A binder at this site has to pair with the backbone of a β-strand, cover oily aromatic and proline side chains, and accommodate nearby charges, all in one pose. The target is excinuclease ABC subunit C from Cytophagales, possibly just one domain of it, and the binder is a nanobody. Every structure and binding effect described here is computed, not measured.

Target sequence: MDTFTVYILYSPTIDKFYIGYTSNIEQRLHFHNDSDKNKIWTKRGQPWEVFFTIQGLHKSQALKIEKYIKRMKSKKHIQELPNNPKSVEELKVKFR

Starting nanobody: EVQLVESGGGLVQAGGSLRLSCVASGITLSGLTLAWYRQPPGNERDWVATIFRSSTNYADSVKGRFTVSRDNAKNTLYLQMNSLEPEDTATYYCWDGYHQIWGQGTLVTVSS

Computed backbone of the complex, before any changes:
């Protein structure tokens, strides 16, 4: 079974969060911070730091969790994710 | 290989202070989202405080009494606990939001 990670990055440069999913978080973070190869909007926000991850997911689970977090639309709600000890387990169960 | 190790717990009288430490090995704490949680006897683990960069957040029950901080040079997360109450009795855990791993915990007992 593939293992996927939902990740949330923060850019102090532009004060924004980026939400994505990947099967290789190290490679993906490297891409977002690569000034030459990154050609998407996240280039503007370099350097990116990992704010939060949810690991050990199936691909479909990761897609659904990523979409759910993107729907939050609030910087405050995203910032509060580490403060709710049950929310990650609830998401994993909900989108199992 | 990644480990978080808490220390600094013990027995203290109400009104007293303690400083907890969480030393990391196998990772660098700088830039990570880090938190303290606590598990009172017979209860579930509750959130205490979170630090990310220079931003800190606290549970209402500890706000004004506890301070979370980090020392990047020592790769250590701290929790300064002042004005301790018997209700603060718990095993305290540190947690990192990248690996979502826990330390083994350090017991704090506050006697009246």
């Amino acid at each position: 079974m593939d293992t996927f990670t939902v990740y949330i990055l923060y850019s102090p440069t532009i004060d924004k969060f980026y939400i994505g999913y990947t099967s290789n978080i190290e490679q993906r973070l490297h891409f977002h911070n690569d000034s030459d190869k990154n050609k998407i909007w996240t280039k503007r926000g370099q350097p990116w730091e990992v704010f939060f991850t949810i690991q050990g997911l199936h691909k479909s689970q990761a897609l659904k969790i990523e979409k759910y977090i993107k729907r939050m639309k609030s910087k405050k709600h995203i910032q509060e994710l580490p403060n709710n000890p049950k929310s990650v387990e609830e998401l994993k169960v909900k989108f199992r | 290989e990644v480990q978080l190790v808490e220390s600094g717990g013990g027995l203290v009288q109400a009104g007293g202070s303690l400083r907890l430490s969480c030393v990391a090995s196998g990772i660098t704490l700088s830039g990570l989202t880090l938190a303290w949680y606590r598990q009172p006897p017979g209860n579930e683990r509750d959130w205490v405080a979170t630090i990310f960069r220079s931003s800190t957040n606290y549970a209402d029950s500890v706000k004004g009494r506890f301070t979370v901080s980090r020392d990047n040079a020592k790769n250590t997360l701290y929790l300064q606990m002042n004005s301790l109450e018997p209700e603060d009795t718990a095993t305290y855990y540190c947690w990192d939001g990248y690996h979502q791993i826990w330390g083994q915990g350090t017991l704090v007992t506050v006697s009246s």

Numbering runs sequentially along each chain rather than following an antibody scheme. Residues belong to the nanobody unless marked as the target's, which matters because both chains have an F52. Each round starts from, and is compared with, the best design so far.

## Round 1: Along CDR3

Q: G97 pairs backbones with target T53, H99 grazes target Q55, and Q100 hydrogen-bonds to the target T53 backbone. What do G97A, H99R and Q100H do?

A: The modelled interface improves, and all three swaps carry forward. Both hydrogen bonds survive, A97 and H100 pack against target F52, and H100 also reaches target V88. R99 still only grazes target Q55. Better coverage of the target's aromatic ring probably helps.

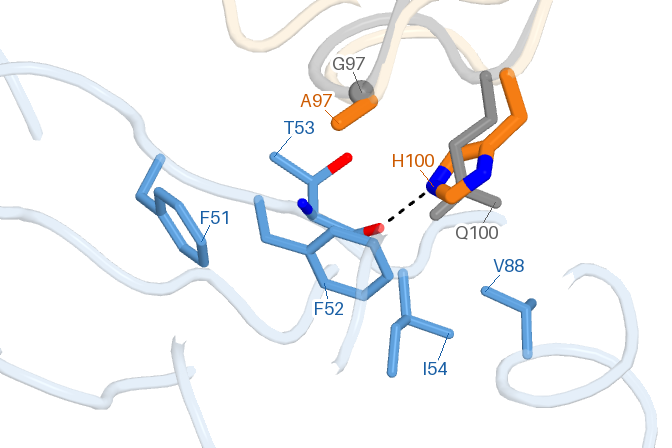
Q100H and G97A beside target F52, T53 and V88, with old side chains gray, new ones orange and target residues blue. Dashes in these pictures mark polar contacts in a single prediction; only those that persist from model to model count as bonds in the text.

## Round 2: Three CDR2 contacts

Q: T50 hydrogen-bonds to target N83, F52 lies against target Y10 and F51, and R53 touches target Y10 and P12 while salt-bridging to target E49. How do T50L, F52M and R53K fare?

A: The modelled interface deteriorates sharply, with no reliable pose. Losing a hydroxyl, an aromatic ring and arginine's flat tip together may be too much.

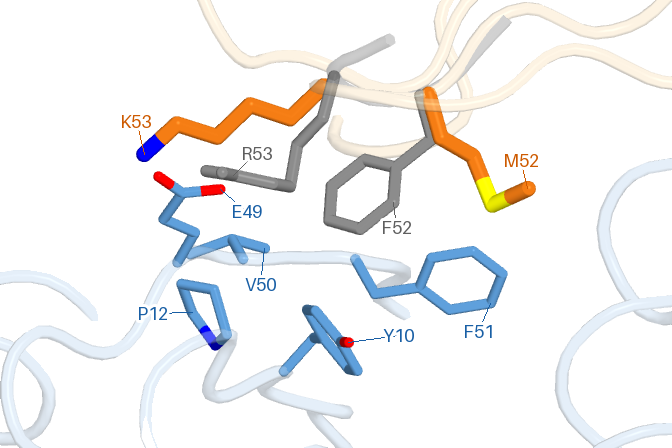
F52M and R53K, overlaid on the earlier pose, near target Y10, E49 and F51.

## Round 3: Aromatics in CDR3

Q: W95 rests on target F52 and P82, while R99 brushes target Q55. What follows from W95F and R99Y?

A: A large deterioration follows, and the model cannot place the nanobody with confidence. Phenylalanine may be too small to span both target rings, though R99Y could also contribute.

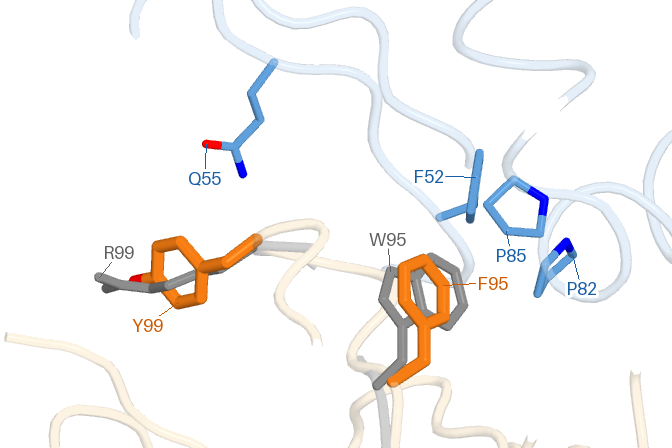
W95F and R99Y near target F52, Q55 and P82.

## Round 4: Polar groups by the strand

Q: A97 touches target F52. Y98 packs against target V50 and T53, and its backbone bonds to target T53 and Q55. What about A97S with Y98R?

A: The modelled interface deteriorates. S97 adds a hydrogen bond to the target F51 backbone, and R98 and R99 both salt-bridge to target E26. However, packing on target T53 disappears, as does framework Y37's bond to the target N84 backbone. The new polar contacts may not repay the cost of shedding water.

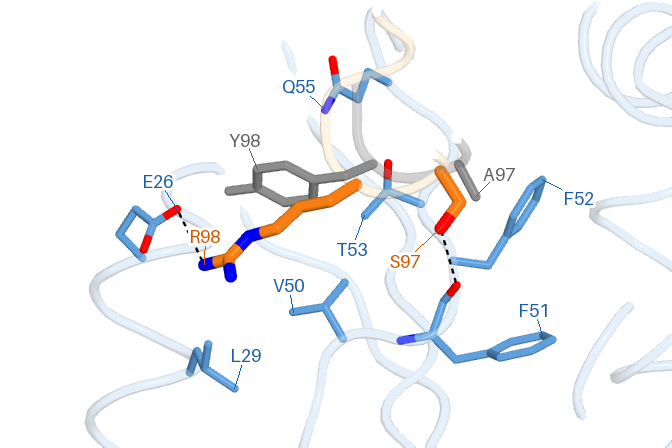
Y98R and A97S near target E26, V50, F51 and T53.

## Round 5: Glycine in CDR2

Q: F52 covers target Y10 and F51, and R99 skims target Q55. Where do F52G and R99K lead?

A: They lead to a severe deterioration, with no dependable pose. R99K keeps its charge, so the likelier cause is glycine leaving the target's aromatic patch bare.

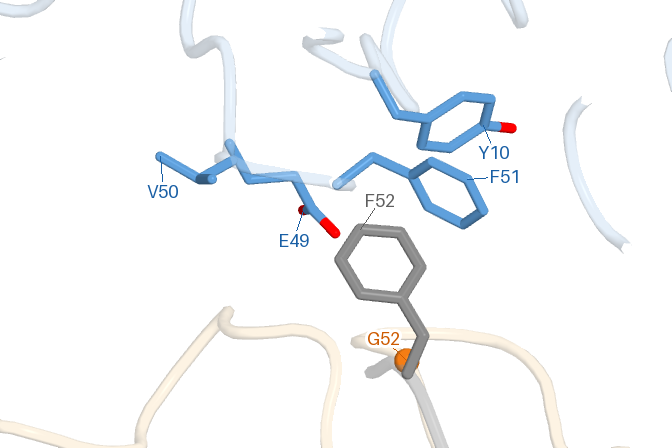
F52G beside target Y10 and F51.

## Round 6: Two ring changes

Q: F52 meets target Y10 and F51, and Y98 meets target V50 and T53. How does F52P with Y98F perform?

A: The modelled interface deteriorates badly, and no convincing pose emerges. Proline shortens the side chain and constrains the backbone, which could disrupt CDR2. The effect of removing Y98's hydroxyl cannot be separated out.

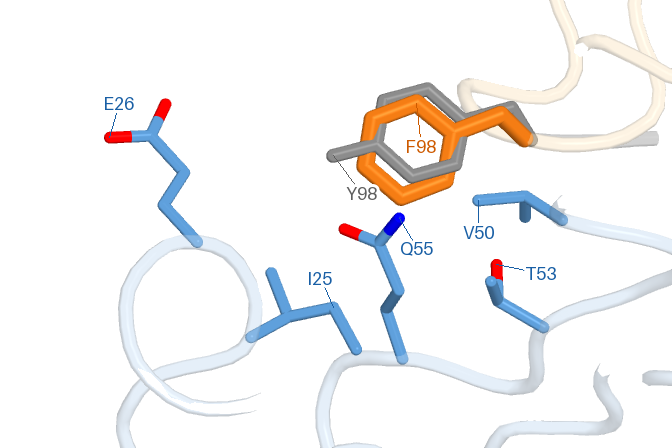
Y98F near target I25, V50 and T53.

## Round 7: Across CDR1 and CDR2

Q: T33 bonds to the target F51 backbone and touches target F51 and P82. F52 and R53 share target Y10, with R53 also bridging to target E49. What do T33I, F52Y and R53K bring?

A: The deterioration is large, leaving the pose uncertain. Isoleucine cannot make threonine's side-chain hydrogen bond, and even modest CDR2 changes may disturb the fit.

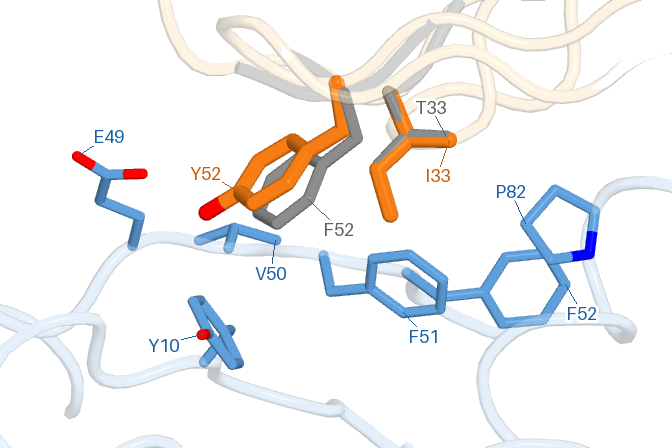
F52Y and T33I, overlaid on the earlier pose, near target Y10, F51 and P82.

## Round 8: Valines in CDR1

Q: G31 grazes target V50, T33 bonds to the target F51 backbone, and R99 grazes target Q55. What happens with G31V, T33V and R99N?

A: Here the modelled interface deteriorates. V31 and N99 remain peripheral, while V33 keeps its packing on target F51 and P82 but loses the hydrogen bond. Valine closely matches threonine's shape, so the missing hydroxyl is a plausible cause.

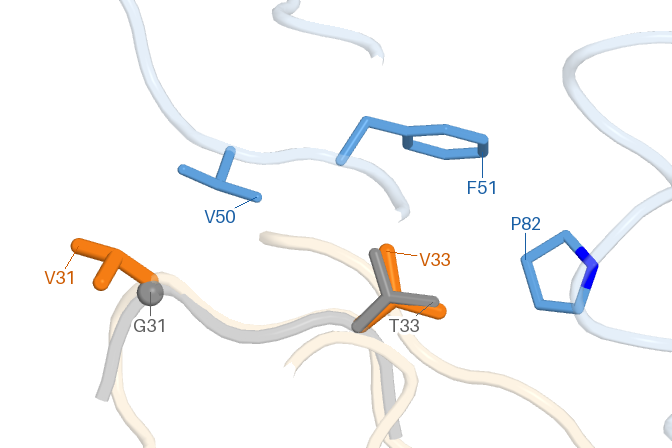
T33V and G31V near target V50, F51 and P82.

## Round 9: Charge in CDR2

Q: F52 sits on target Y10 and F51, and R53 pairs with target E49. What is the effect of F52E and R53V?

A: The modelled interface deteriorates steeply, without a trustworthy pose. These swaps put an acid against aromatic rings and remove target E49's positive partner, both probably costly.

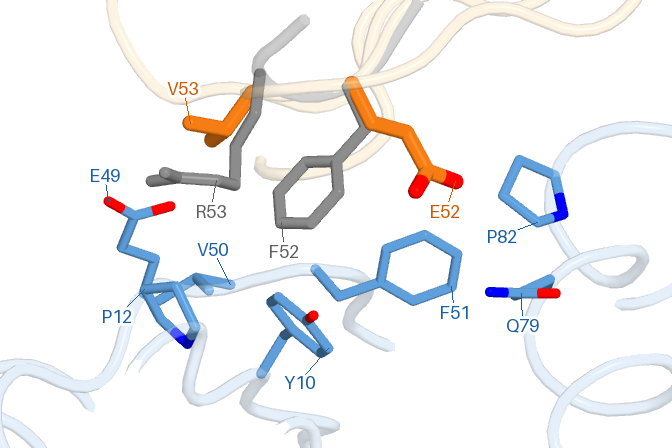
F52E and R53V, overlaid on the earlier pose, near target Y10, E49 and F51.

## Round 10: Shorter polar side chains

Q: R53 contacts target Y10, P12 and E49, while Y98 covers target V50 and T53. How about R53S and Y98D?

A: The result is a major deterioration, with no settled pose. Serine cannot replace the salt bridge, and aspartate would bring negative charge near target E26 while covering less surface.

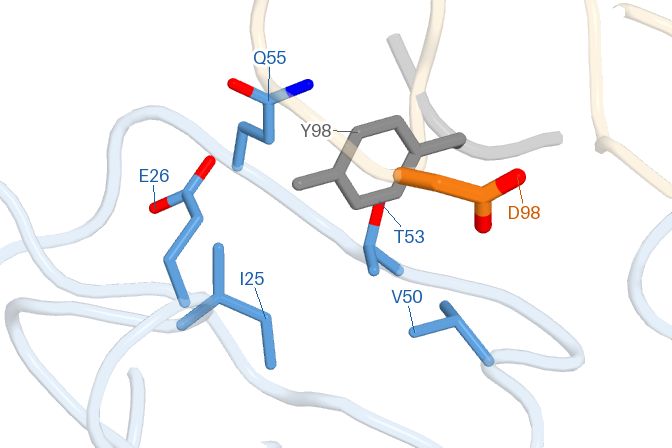
Y98D near target E26, V50 and T53.

## Round 11: Rearranging bulk

Q: S55 has no steady contact, A97 touches target F52, and H100 touches target F52 and V88. What comes of S55I, A97L and H100Q?

A: The modelled interface deteriorates heavily, and the pose is unresolved. Glutamine occupied position 100 in the starting complex, so suspicion falls more on the other swaps, particularly leucine crowding the paired backbones.

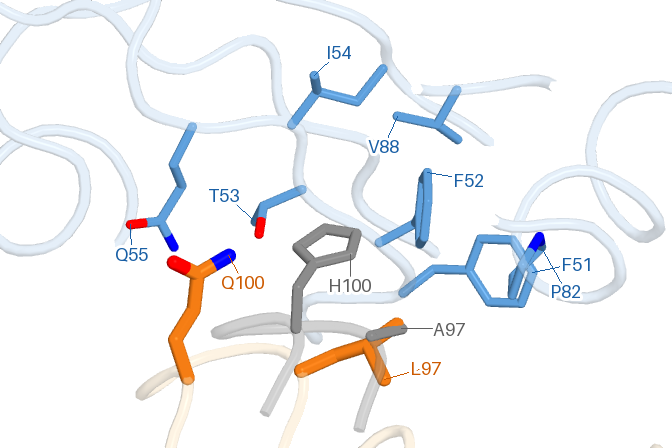
A97L and H100Q near target F52, T53 and V88.

## Round 12: Moving ring and charge

Q: G31 brushes target V50, F52 covers target Y10 and F51, and R53 bridges to target E49. What do G31S, F52K and R53Y change?

A: They make the modelled interface deteriorate sharply. Y53 takes over the aromatic patch, K52 and Y53 bond to target Q79, and L32 gains packing. But the salt bridge goes, along with T33's packing on target F51 and the bonds from Y37 and W47 to target N84 and N83. The nanobody seems to shift at the expense of its framework contacts.

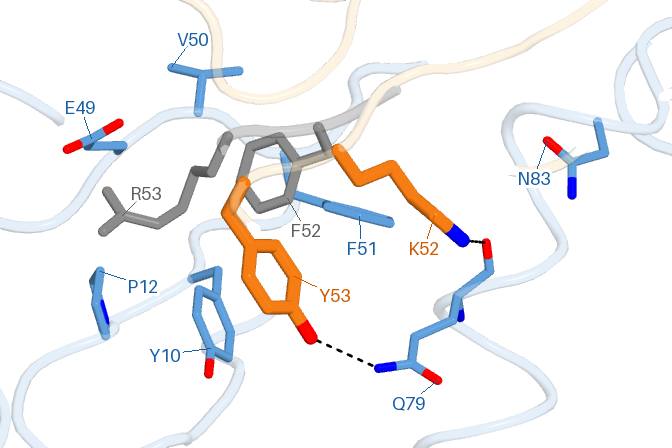
R53Y and F52K near target Y10, F51 and Q79.

## Round 13: Positions 31 and 97

Q: G31 lies just within reach of target V50, and A97 touches target F52 while pairing backbones with target T53. How do G31T and A97L turn out?

A: The modelled interface deteriorates greatly. T31 stays marginal. L97 reaches target P82 and H100 gains contacts, but Y37 and W47 lose hydrogen bonds and E44 loses its salt bridge to target K86. Leucine may wedge the framework away from the target helix.

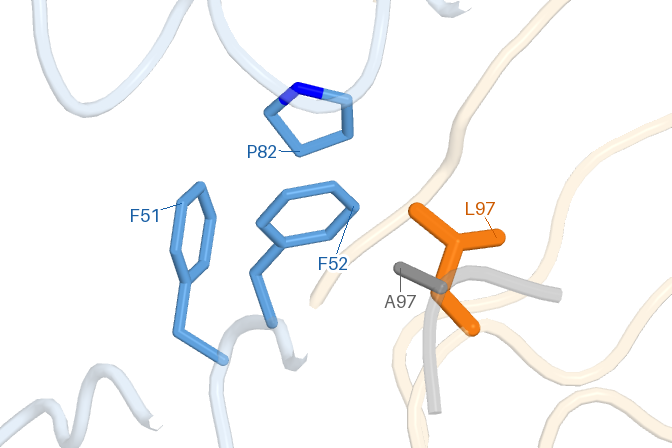
A97L beside target F51, F52 and P82.

## Round 14: Aliphatic side chains

Q: G31 and R99 skim target V50 and Q55, respectively. H100 touches target F52 and V88 and bonds to the target T53 backbone. What about G31I, R99L and H100L?

A: The modelled interface deteriorates. I31 reaches target E49 and L99 stays peripheral. L100 touches target Q55 but gives up histidine's contacts, and Y37's bond to target N84 goes. Position 100 probably benefits from a hydrogen-bonding side chain.

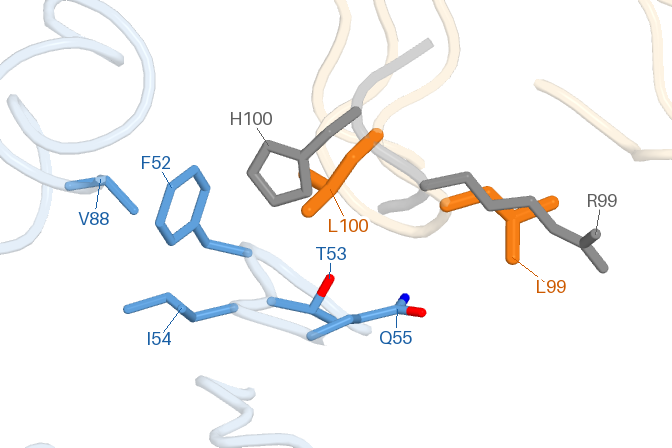
H100L and R99L near target F52, T53 and Q55.

## Round 15: At the rim

Q: G31 scarcely reaches target V50, and S54 has no lasting contact. What do G31T and S54E do?

A: The modelled interface improves, and both swaps are kept. T31 packs against target E49, while E54 finds no steady partner. R99 now salt-bridges to target E26, and H100 gains a bond to target T53 and packing on target Q55, although Y37's bond to target N84 is lost. A subtle repositioning may be responsible. G31T also appeared in round 13, which suggests that A97L caused the damage there.

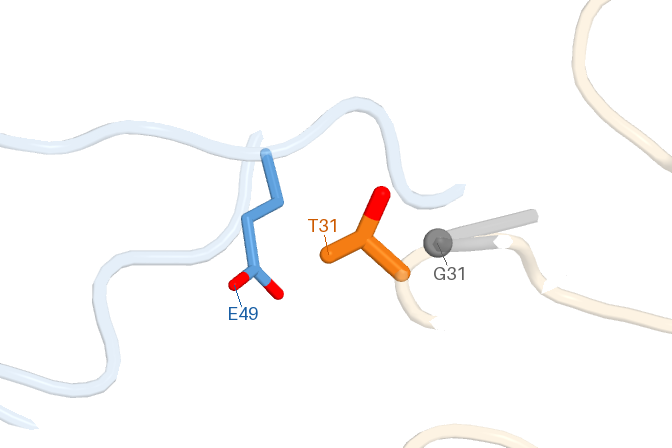
G31T beside target E49.

## Round 16: Positions 52 and 99

Q: F52 lies on target Y10 and F51, and R99 now pairs with target E26. How do F52L and R99Y fare?

A: A large deterioration results. L52 still touches both rings, but Y99 has no steady contact. T50 loses its bond to target N83, H100 loses one to target T53, and R53 leaves target Y10. New packing by R53 and W102 apparently cannot offset these losses and the missing salt bridge.

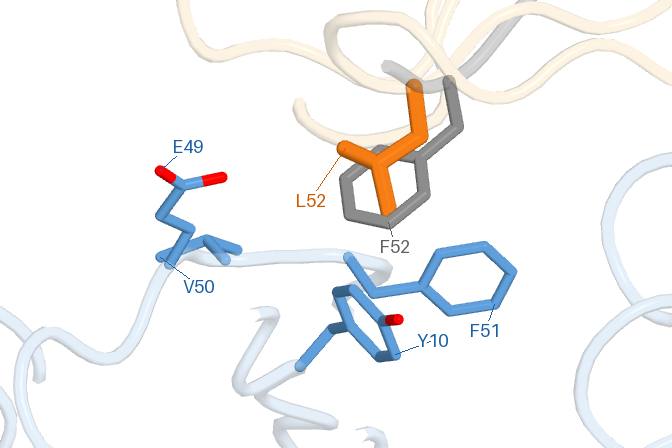
F52L beside target Y10 and F51.

## Round 17: Positions 50 and 98

Q: T50 bonds to target N83, and Y98 packs against target I25 and V50. What follows from T50L and Y98H?

A: The modelled interface deteriorates severely. L50 trades the hydrogen bond for contact with target P82, H98 no longer reaches target I25, and A97 loses its backbone pairing with target T53. Tyrosine's larger ring may help hold CDR3 against the strand, though T50L could share the blame.

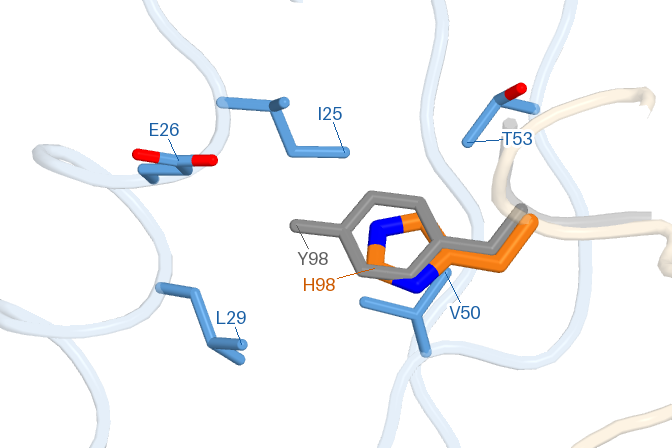
Y98H near target I25, V50 and T53.

## Round 18: Lysine and asparagine

Q: T31 touches target E49, and Y98 spans target I25 and V50. Where do T31K and Y98N lead?

A: The modelled interface deteriorates. K31 touches target E49 without forming a salt bridge. N98 bonds to the target V50 backbone but leaves target I25, and both A97's backbone pairing and R99's salt bridge disappear. Again, a smaller residue at 98 seems to unsettle its neighbours.

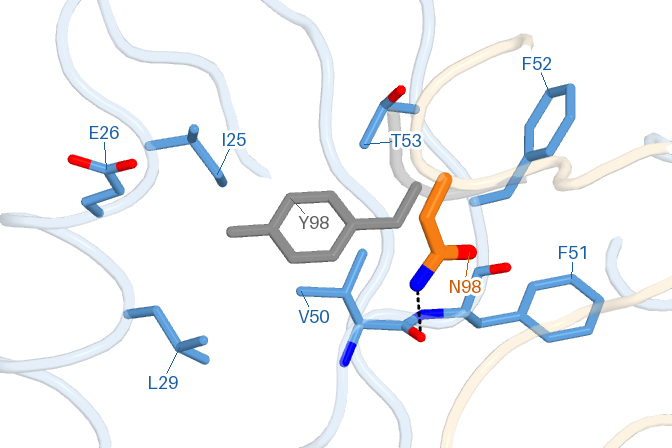
Y98N near target I25, E26, V50 and T53.

## Round 19: Beside the contact surface

Q: L29 in CDR1 has no steady contact, and N57 in CDR2 grazes target N83. What do L29I and N57T bring?

A: The modelled interface improves, and both swaps stay. I29 still has no steady partner and T57 only grazes target N83, so the contacts do not explain the gain.

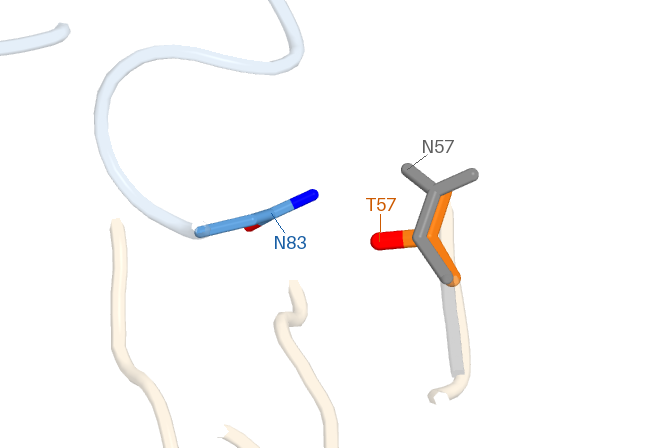
N57T near target N83.

## What this target wants

The round 19 design is the best overall, with a confidently modelled interface that improves greatly on the start. It carries L29I, G31T, S54E, N57T, G97A, H99R and Q100H.

Final nanobody: EVQLVESGGGLVQAGGSLRLSCVASGITISTLTLAWYRQPPGNERDWVATIFRESTTYADSVKGRFTVSRDNAKNTLYLQMNSLEPEDTATYYCWDAYRHIWGQGTLVTVSS

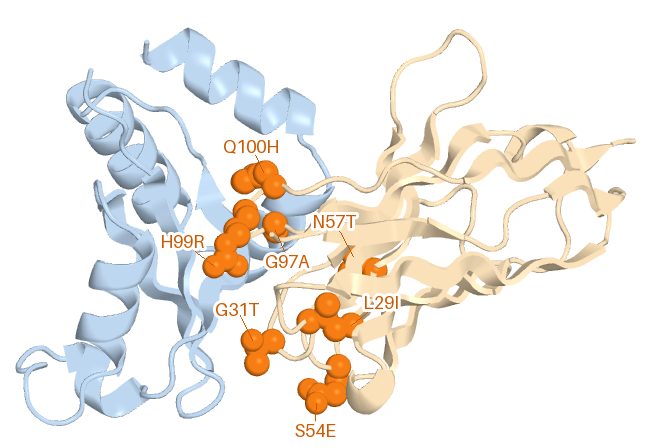
The final complex, with the target pale blue, the nanobody pale orange and side chains that differ from the start as orange spheres.

Because swaps always came in groups, individual preferences are inferences. The predictions favor a CDR3 paired with the target strand at T53, with a small alanine at 97, tyrosine at 98 over target I25 and V50, and tryptophan at 95 over target F52 and P82. Arginine at 99 suits target E26, and histidine at 100 supplies hydrogen bonds to target T53.

Elsewhere they favor phenylalanine at 52 on target Y10 and F51, arginine at 53 for target E49, and threonine hydroxyls at 33 and 50 for the target F51 backbone and target N83. Framework Y37, E44 and W47 hold the target helix from P82 to K86.

The models argue against bulk at 97, smaller rings at 95 or 98, replacing F52, and trading hydrogen-bonding side chains for oily ones. Extra contacts are a poor bargain when they displace these anchors, and the predicted gains come from modest changes around them.